Engineer: A glutamate on one strand of the target stands out, ringed by the antibody's first light-chain loop. The target is a lipoyl-binding domain-containing protein from Eubacteriales: MVKIFKLPKMGSTMKEGTVGKYLVAVGDKVSEGDFLYEVETDKITNQVESDMKGYVRKLLVEEGTLVACQTPVLILSEDENEDIATYL

The starting Fv is: VH: QVQLVQSGAEVKKPGSSVKVSCKASGGTFSDYVYSWVRQAPGQGLEYLGYIRADRDQPNYNEKFKGRVTITADKSTSTAYMELSSLRSEDTAVYYCARNDRPGNIGDGAMGVWGQGTMVTVSS VL: DVVMTQSPLSLPVTLGQPASISCRSSQSLVSHAGDIYLNWFQQRPGQSPRRLIYKASNRASGVPDRFSGSGSGTDFTLKISRVEAEDVGVYYCMQNYFLPPTFGQGTKLEIK

This is the structural model for those sequences.
Amino acid sequence: MVKIFKLPKMGSTMKEGTVGKYLVAVGDKVSEGDFLYEVETDKITNQVESDMKGYVRKLLVEEGTLVACQTPVLILSEDENEDIATYL
Amino acid sequence: QVQLVQSGAEVKKPGSSVKVSCKASGGTFSDYVYSWVRQAPGQGLEYLGYIRADRDQPNYNEKFKGRVTITADKSTSTAYMELSSLRSEDTAVYYCARNDRPGNIGDGAMGVWGQGTMVTVSS
Amino acid sequence: DVVMTQSPLSLPVTLGQPASISCRSSQSLVSHAGDIYLNWFQQRPGQSPRRLIYKASNRASGVPDRFSGSGSGTDFTLKISRVEAEDVGVYYCMQNYFLPPTFGQGTKLEIK
Repeated sequence: MVKIFKLPKMGSTMKEGTVGKYLVAVGDKVSEGDFLYEVETDKITNQVESDMKGYVRKLLVEEGTLVACQTPVLILSEDENEDIATYL
Repeated sequence: QVQLVQSGAEVKKPGSSVKVSCKASGGTFSDYVYSWVRQAPGQGLEYLGYIRADRDQPNYNEKFKGRVTITADKSTSTAYMELSSLRSEDTAVYYCARNDRPGNIGDGAMGVWGQGTMVTVSS
Repeated sequence: DVVMTQSPLSLPVTLGQPASISCRSSQSLVSHAGDIYLNWFQQRPGQSPRRLIYKASNRASGVPDRFSGSGSGTDFTLKISRVEAEDVGVYYCMQNYFLPPTFGQGTKLEIK
């Protein structure tokens, strides 16, 4: 199973946000509940957690980059060697 | 079985720096996130920052950014917190804490605590 | 910063009686995945803090079952079903969903 984590919409008027620090790196094994990356808005920084266990396969957005809500940010997969080409 | 043992109490002059150590035993040092929290005499708890030991990747409370440096040494299984430009209001007990499960389970999980290190800043 | 407000700040309790501590956050602590990032800590006199509860209602390993946590959103409660002498100390709530993590002011539990 492959899952794409996206920039979440954190307010009714939010159209974009900044990807802050990544709290994981490619190759990391993560558990459900691990924080994956920060999302920065006006004066508050939020954290995005994983809802599954798996392996970090790719970081799609450079730290500090302002992107639109729903922009893909990170790819996880249950199998460390799963083919993710169709998700790129 | 997991134990965090901190360095001993320190008395410092204003304007100087202090570096507190936190040695971990039990478990694999690099699997965890090490947080630093302080408590002024008679006061509550205040978060300073953390480090993810496997990446030497610190995160700081902005209130202390520029004065605090958090590091980790895998070879000695020791985390460090250094606070510079000390003032009398920095007098506090400094605690290290880590999560009680491997991984980045919330940086503030703090399931295991060191014994604390008293830092006194006086002329 | 997310403000955590505890009530009461001082809590005298008779041995064997229940105790209840409230904590309110200035922001919802419920994540997009539905997890609740509210923790409770106990600090006995002269000791380091000890985590009691994580994710609002989960008891940490080794914590007696007389401690329970509840709540969601912005309002949270720590309950002690029967207070024992060893429960004397200061209790803190803490949120770790927003950066930086922030603590409540503390509730000092005393035996009257």

Analyst: That glutamate is E49. Target residues take no prefix, binder residues take H: or L:, and numbering runs sequentially along each chain. Elsewhere, CDR-L3 lies along I44 to Q47, CDR-H3 meets D34 and F35, and CDR-H2 faces K21 to D28. All structures and binding changes here are computed predictions, not measurements.

Engineer: With the starting design as our reference, does L:Y97L improve binding?

Analyst: Yes, predicted binding improves greatly, and this mutant becomes the reference. The CDR-L3 tyrosine rests against N46 and hydrogen-bonds to it. Leucine gives that up, keeps the backbone bond to Q47, and also pairs with the Q47 main chain. The smaller side chain may let the loop settle against the strand.

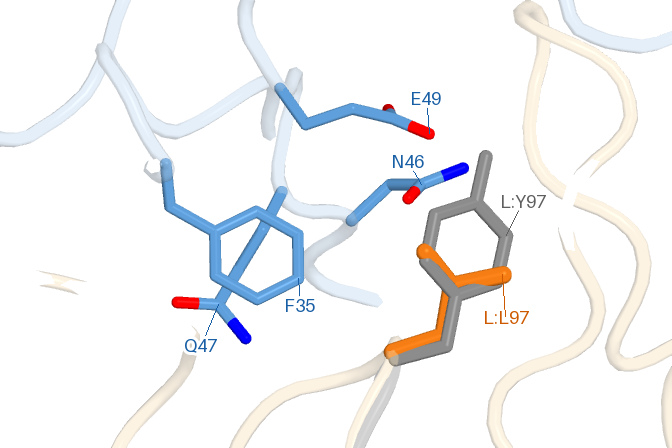
L:Y97L is shown with the old side chain gray, the new one orange, and target residues F35, N46, Q47 and E49 blue. Throughout, dashed lines are the polar contacts of just the one model drawn; the text follows the consensus of the predictions, so the two can differ.

Engineer: Would H:N104G be a step backward?

Analyst: Yes, modelled binding worsens. This CDR-H3 asparagine bonds to the F35 backbone through both its main chain and its side chain. Glycine bonds to D34 instead, H:I105 takes over the F35 pairing, and H:R101 loses its bond to E32. A more flexible loop may be slipping out of position.

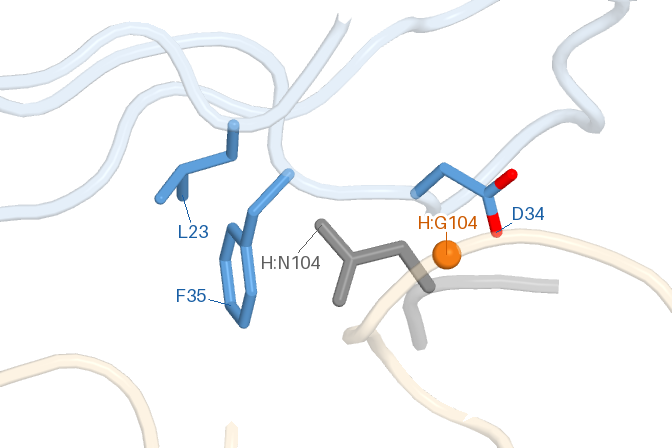
H:N104G is shown with target residues L23, D34 and F35.

Engineer: After H:R101N, does the antibody bind more or less avidly?

Analyst: Less avidly, the prediction suggests. The arginine, also in CDR-H3, makes a salt bridge with D34 and bonds to the E32 backbone. Asparagine, shorter and neutral, finds no lasting contact, and H:N104 lets go of F35. The arginine probably helps position this loop.

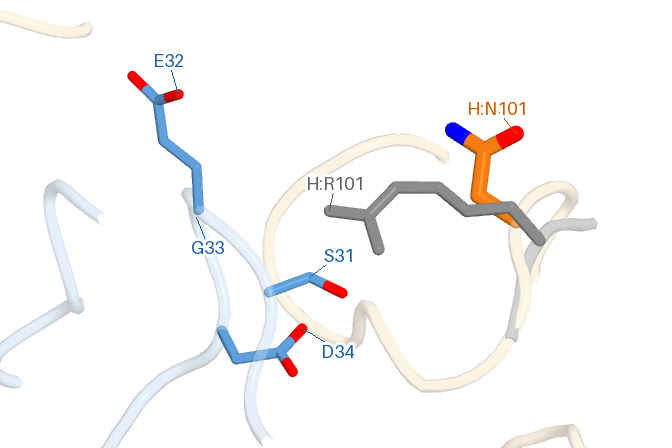
H:R101N is shown with target residues S31 to D34.

Engineer: Is the mutant with H:G103L and L:F98W a stronger binder than the reference?

Analyst: No, it is predicted to be far weaker. In the reference, the CDR-H3 glycine only grazes D34, while the CDR-L3 phenylalanine lies against I44 and N46. The mutant cannot be placed reliably on the target, so its contacts are unknown, and neither mutation can be blamed alone.

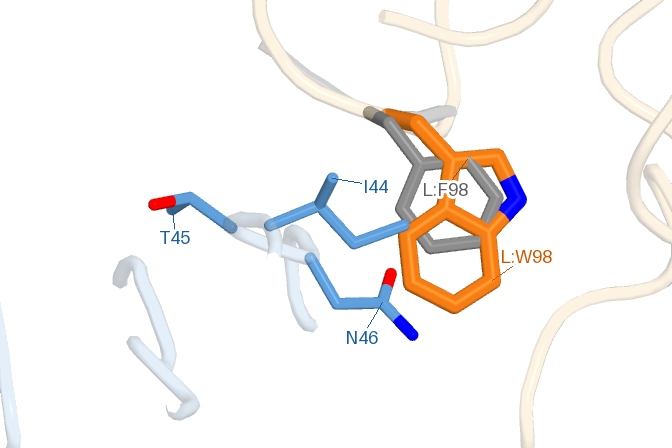
L:F98W is shown with target residues I44, T45 and N46.

Engineer: Does H:R52P together with L:F98I make a better or a worse binder?

Analyst: A much worse one, as modelled. The CDR-H2 arginine's bond to the L23 backbone and its salt bridge with D28 are beyond proline, and isoleucine removes the ring beside I44 and N46. No dependable binding geometry emerges, and either mutation could be responsible.

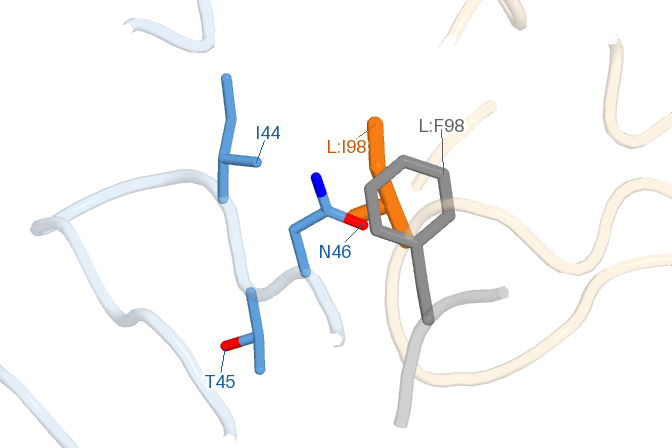
L:F98I is shown with target residues I44, T45 and N46.

Engineer: Would L:D35N make the binder better?

Analyst: Probably, yes: predicted binding improves, making this the reference. The CDR-L1 aspartate holds a negative charge close to E49, whereas the similarly sized asparagine hydrogen-bonds to it. Relief of that repulsion is the likely reason. Meanwhile H:I105 settles against G33, although H:R52 and H:R101 lose their salt bridges.

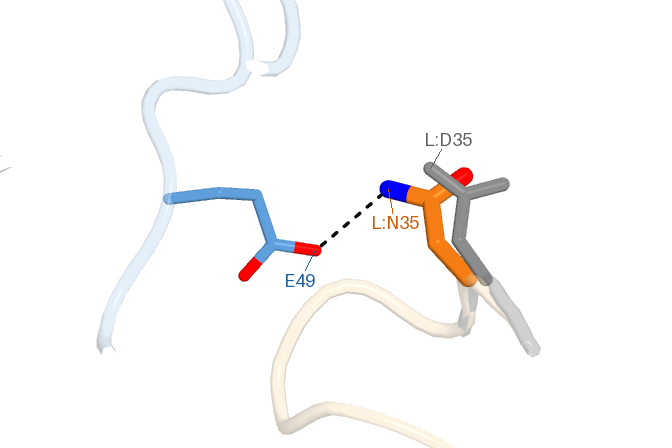
L:D35N is shown with target residue E49.

Engineer: Compared with the reference, does H:R55L plus H:P58R improve binding?

Analyst: No, computed binding declines. In CDR-H2, leucine gives up the H:R55 salt bridge with D28 and merely brushes L23 to A25. The new H:R58 keeps the backbone bond to K21, while H:N59 loses its bond to E38. The missing salt bridge is a plausible cause, but the pair doesn't isolate it.

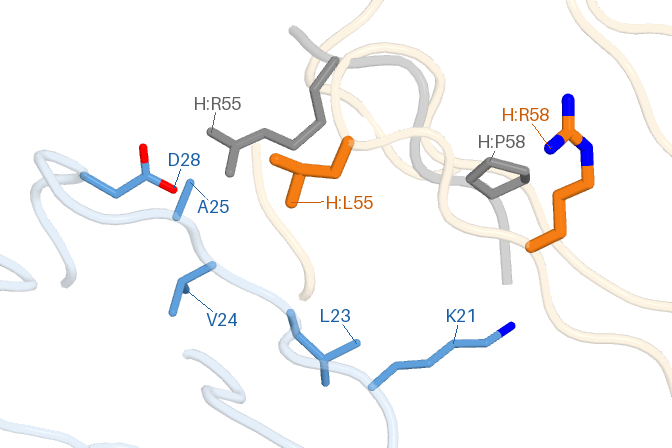
H:R55L and H:P58R are shown with target residues K21, L23, V24, A25 and D28.

Engineer: Would L:Y37T set the binder back?

Analyst: Yes, binding is expected to worsen. This CDR-L1 tyrosine lies against F35 and E49 and hydrogen-bonds to the glutamate. Threonine also has a hydroxyl, but hardly reaches E49. The position seems to need the ring's length and surface.

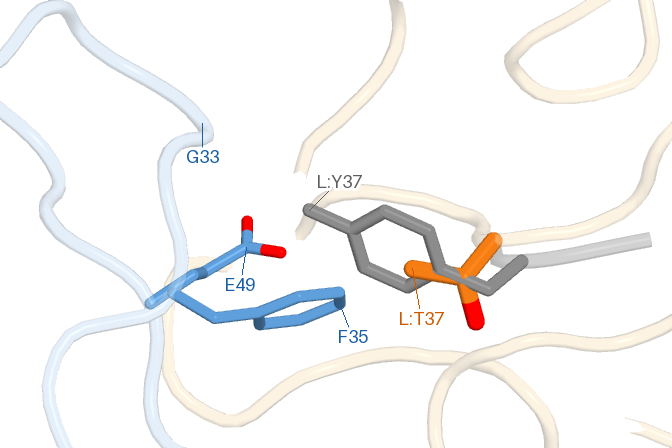
L:Y37T is shown with target residues G33, F35 and E49.

Engineer: After L:L99S, is binding more or less avid?

Analyst: Apparently neither; predicted binding is unchanged, so the reference keeps leucine. That CDR-L3 side chain touches E38, T45 and Q47. Serine retains only the contact with T45, including the bond between their backbones, which may matter more than the wider packing.

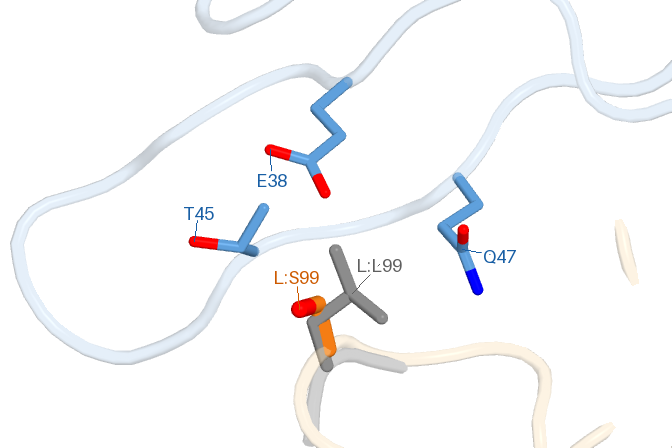
L:L99S is shown with target residues E38, T45 and Q47.

Engineer: Is the L:S31H mutant stronger than the reference?

Analyst: No, far weaker in the prediction. The small CDR-L1 serine hydrogen-bonds to E49. With histidine, the modelled complex is too uncertain to read contacts from. My inference is that a ring doesn't fit where the hydroxyl meets the glutamate.

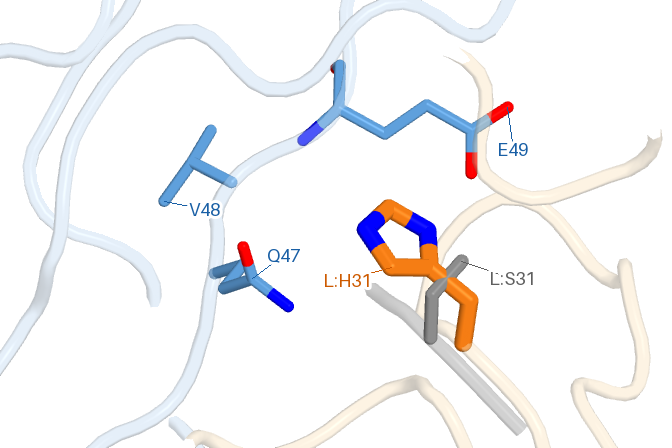
L:S31H is shown with target residues Q47, V48 and E49.

Engineer: Does L:L97F turn this into a better or a worse binder?

Analyst: A far worse binder, as computed. Phenylalanine gains contact with F35 and keeps a backbone bond to Q47, but loses the pairing with its main chain. CDR-H3 also loses its main-chain pairing with F35 and G33. As with the starting tyrosine, an aromatic ring here seems to hold CDR-L3 off the strand.

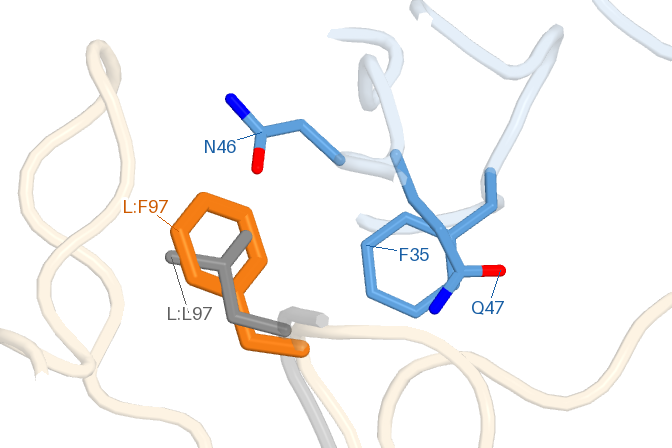
L:L97F is shown with target residues F35, N46 and Q47.

Engineer: Would H:P58L with H:I105S make the binder better?

Analyst: Probably, yes. Modelled binding improves, and both mutations join the reference. In CDR-H2, leucine keeps proline's backbone bond to K21, while H:Q57 gains contact with L23 and H:N59 loses its bond to E38. In CDR-H3, isoleucine rests on G33, whereas serine only skims G33 and D34. These contacts don't clearly explain the gain or show which mutation supplies it.

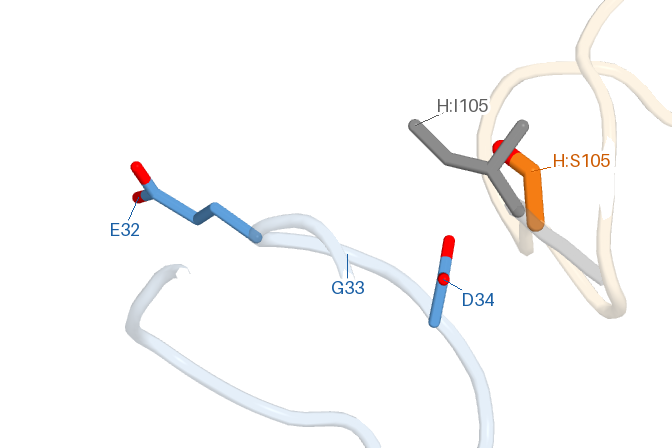
H:I105S is shown with target residues E32, G33 and D34.

Engineer: Against that reference, does H:G106L improve binding?

Analyst: No, predicted binding declines sharply. This CDR-H3 glycine pairs with the G33 backbone. Leucine keeps that bond and reaches F35, but L:Y37 loses its own contact with F35. The added side chain may compete for the tyrosine's space.

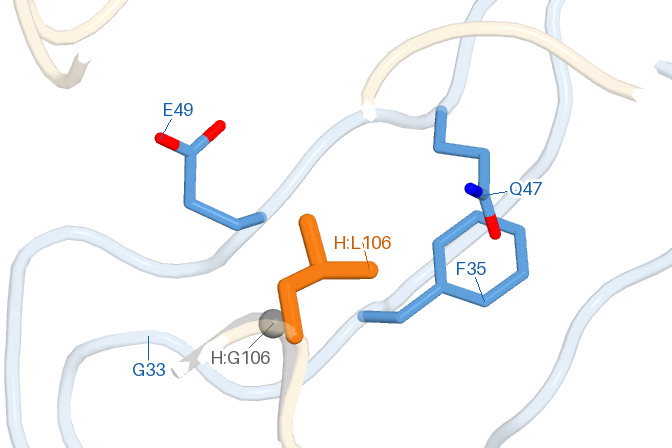
H:G106L is shown with target residues G33, F35, Q47 and E49.

Engineer: Would H:G106V be a step backward?

Analyst: Yes, a large one in the prediction. Valine also meets F35 at the expense of L:Y37, and it loses the G33 bond as well. Since leucine keeps that bond and still fares badly, crowding near F35 is the likelier shared cause.

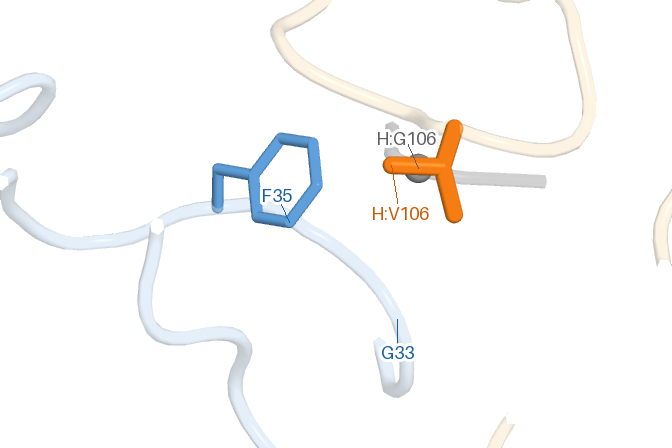
H:G106V is shown with target residues G33 and F35.

Engineer: After L:L97Q, does the antibody bind more or less avidly?

Analyst: Neither, it seems; computed binding holds level, and leucine stays. Glutamine swaps packing against N46 for a hydrogen bond to it, preserves the main-chain pairing with Q47, and bonds to that backbone through its side chain too. L:Y37 loses its bond to E49. A flexible, non-aromatic residue appears to suit this position, whether polar or not.

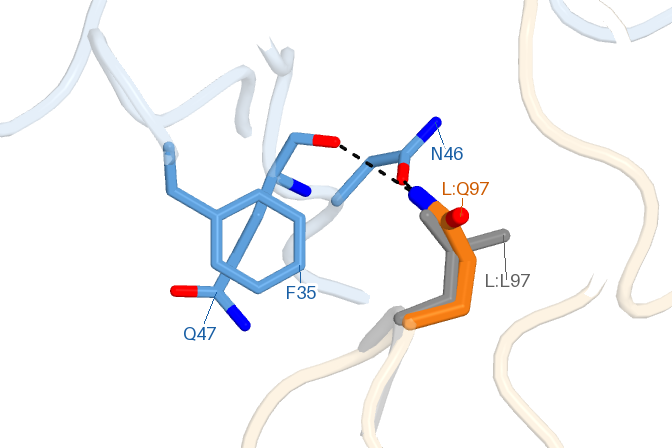
L:L97Q is shown with target residues F35, N46 and Q47.

Engineer: Is the mutant with H:R52Q and L:L99F stronger than the reference?

Analyst: No, it is predicted to be equivalent, and neither mutation is kept. In this reference, H:R52 has only a glancing contact with L23, as does glutamine. Phenylalanine keeps the T45 backbone bond and the contact with Q47, but gives up packing against E38 and T45. Both positions look tolerant of these residues, although opposing effects could cancel.

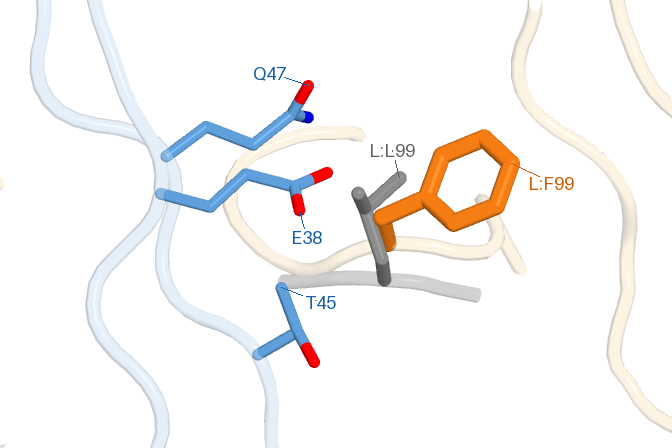
L:L99F is shown with target residues E38, T45 and Q47.

Engineer: Does L:N96Q give a better or a worse binder?

Analyst: A worse one, as modelled. Asparagine and glutamine both bond to Q47 through the CDR-L3 backbone, and H:R101 even regains its salt bridge with D34. The contacts don't account for the decline.

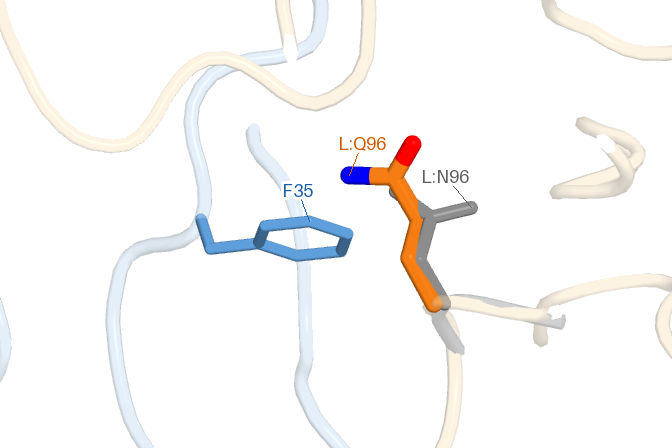
L:N96Q is shown with target residue F35.

Engineer: Would L:N96D make the binder better?

Analyst: Probably not; predicted binding is worse. The backbone bond to Q47 again survives, and H:N104 gains contact with L23, so no lost contact explains it. With both a longer amide and a similarly sized acid falling short, asparagine's size and neutrality may each matter.

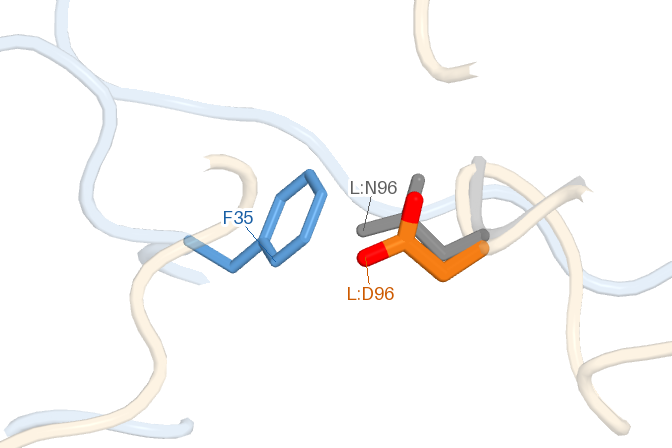
L:N96D is shown with target residue F35.

Engineer: Which design comes out best overall?

Analyst: The reference carrying L:Y97L, L:D35N, H:P58L and H:I105S. It is predicted to bind far better than the start, and its interface is modelled with confidence. Its sequence is: VH: QVQLVQSGAEVKKPGSSVKVSCKASGGTFSDYVYSWVRQAPGQGLEYLGYIRADRDQLNYNEKFKGRVTITADKSTSTAYMELSSLRSEDTAVYYCARNDRPGNSGDGAMGVWGQGTMVTVSS VL: DVVMTQSPLSLPVTLGQPASISCRSSQSLVSHAGNIYLNWFQQRPGQSPRRLIYKASNRASGVPDRFSGSGSGTDFTLKISRVEAEDVGVYYCMQNLFLPPTFGQGTKLEIK

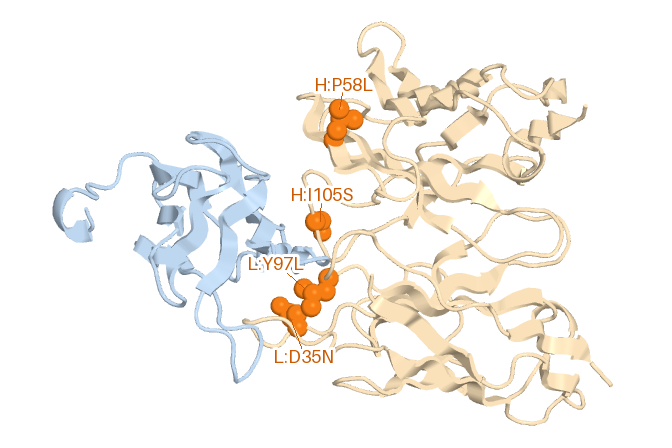
The whole final complex is shown with the target pale blue, the binder pale orange, and side chains that differ from the start as orange spheres.

Engineer: What does this target want from a binder?

Analyst: Around E49, the predictions favor neutral hydrogen-bond donors: a small serine at L:31, asparagine rather than aspartate at L:35, and a tyrosine at L:37 that also reaches F35.

Along T45 to Q47, they favor backbone pairing with CDR-L3, with asparagine at L:96 and leucine or glutamine at L:97. The side chain at L:99 is more forgiving. L:F98 covers I44 and N46 and seems worth keeping, as does H:R55 opposite D28, though the evidence for both comes from double mutants.

In CDR-H3, they favor H:N104 and H:G106, whose backbones meet F35 and G33, and arginine over asparagine at H:101. The choices they disfavor most clearly are an aromatic ring at L:97, bulk at H:106, histidine at L:31, and a negative charge beside E49.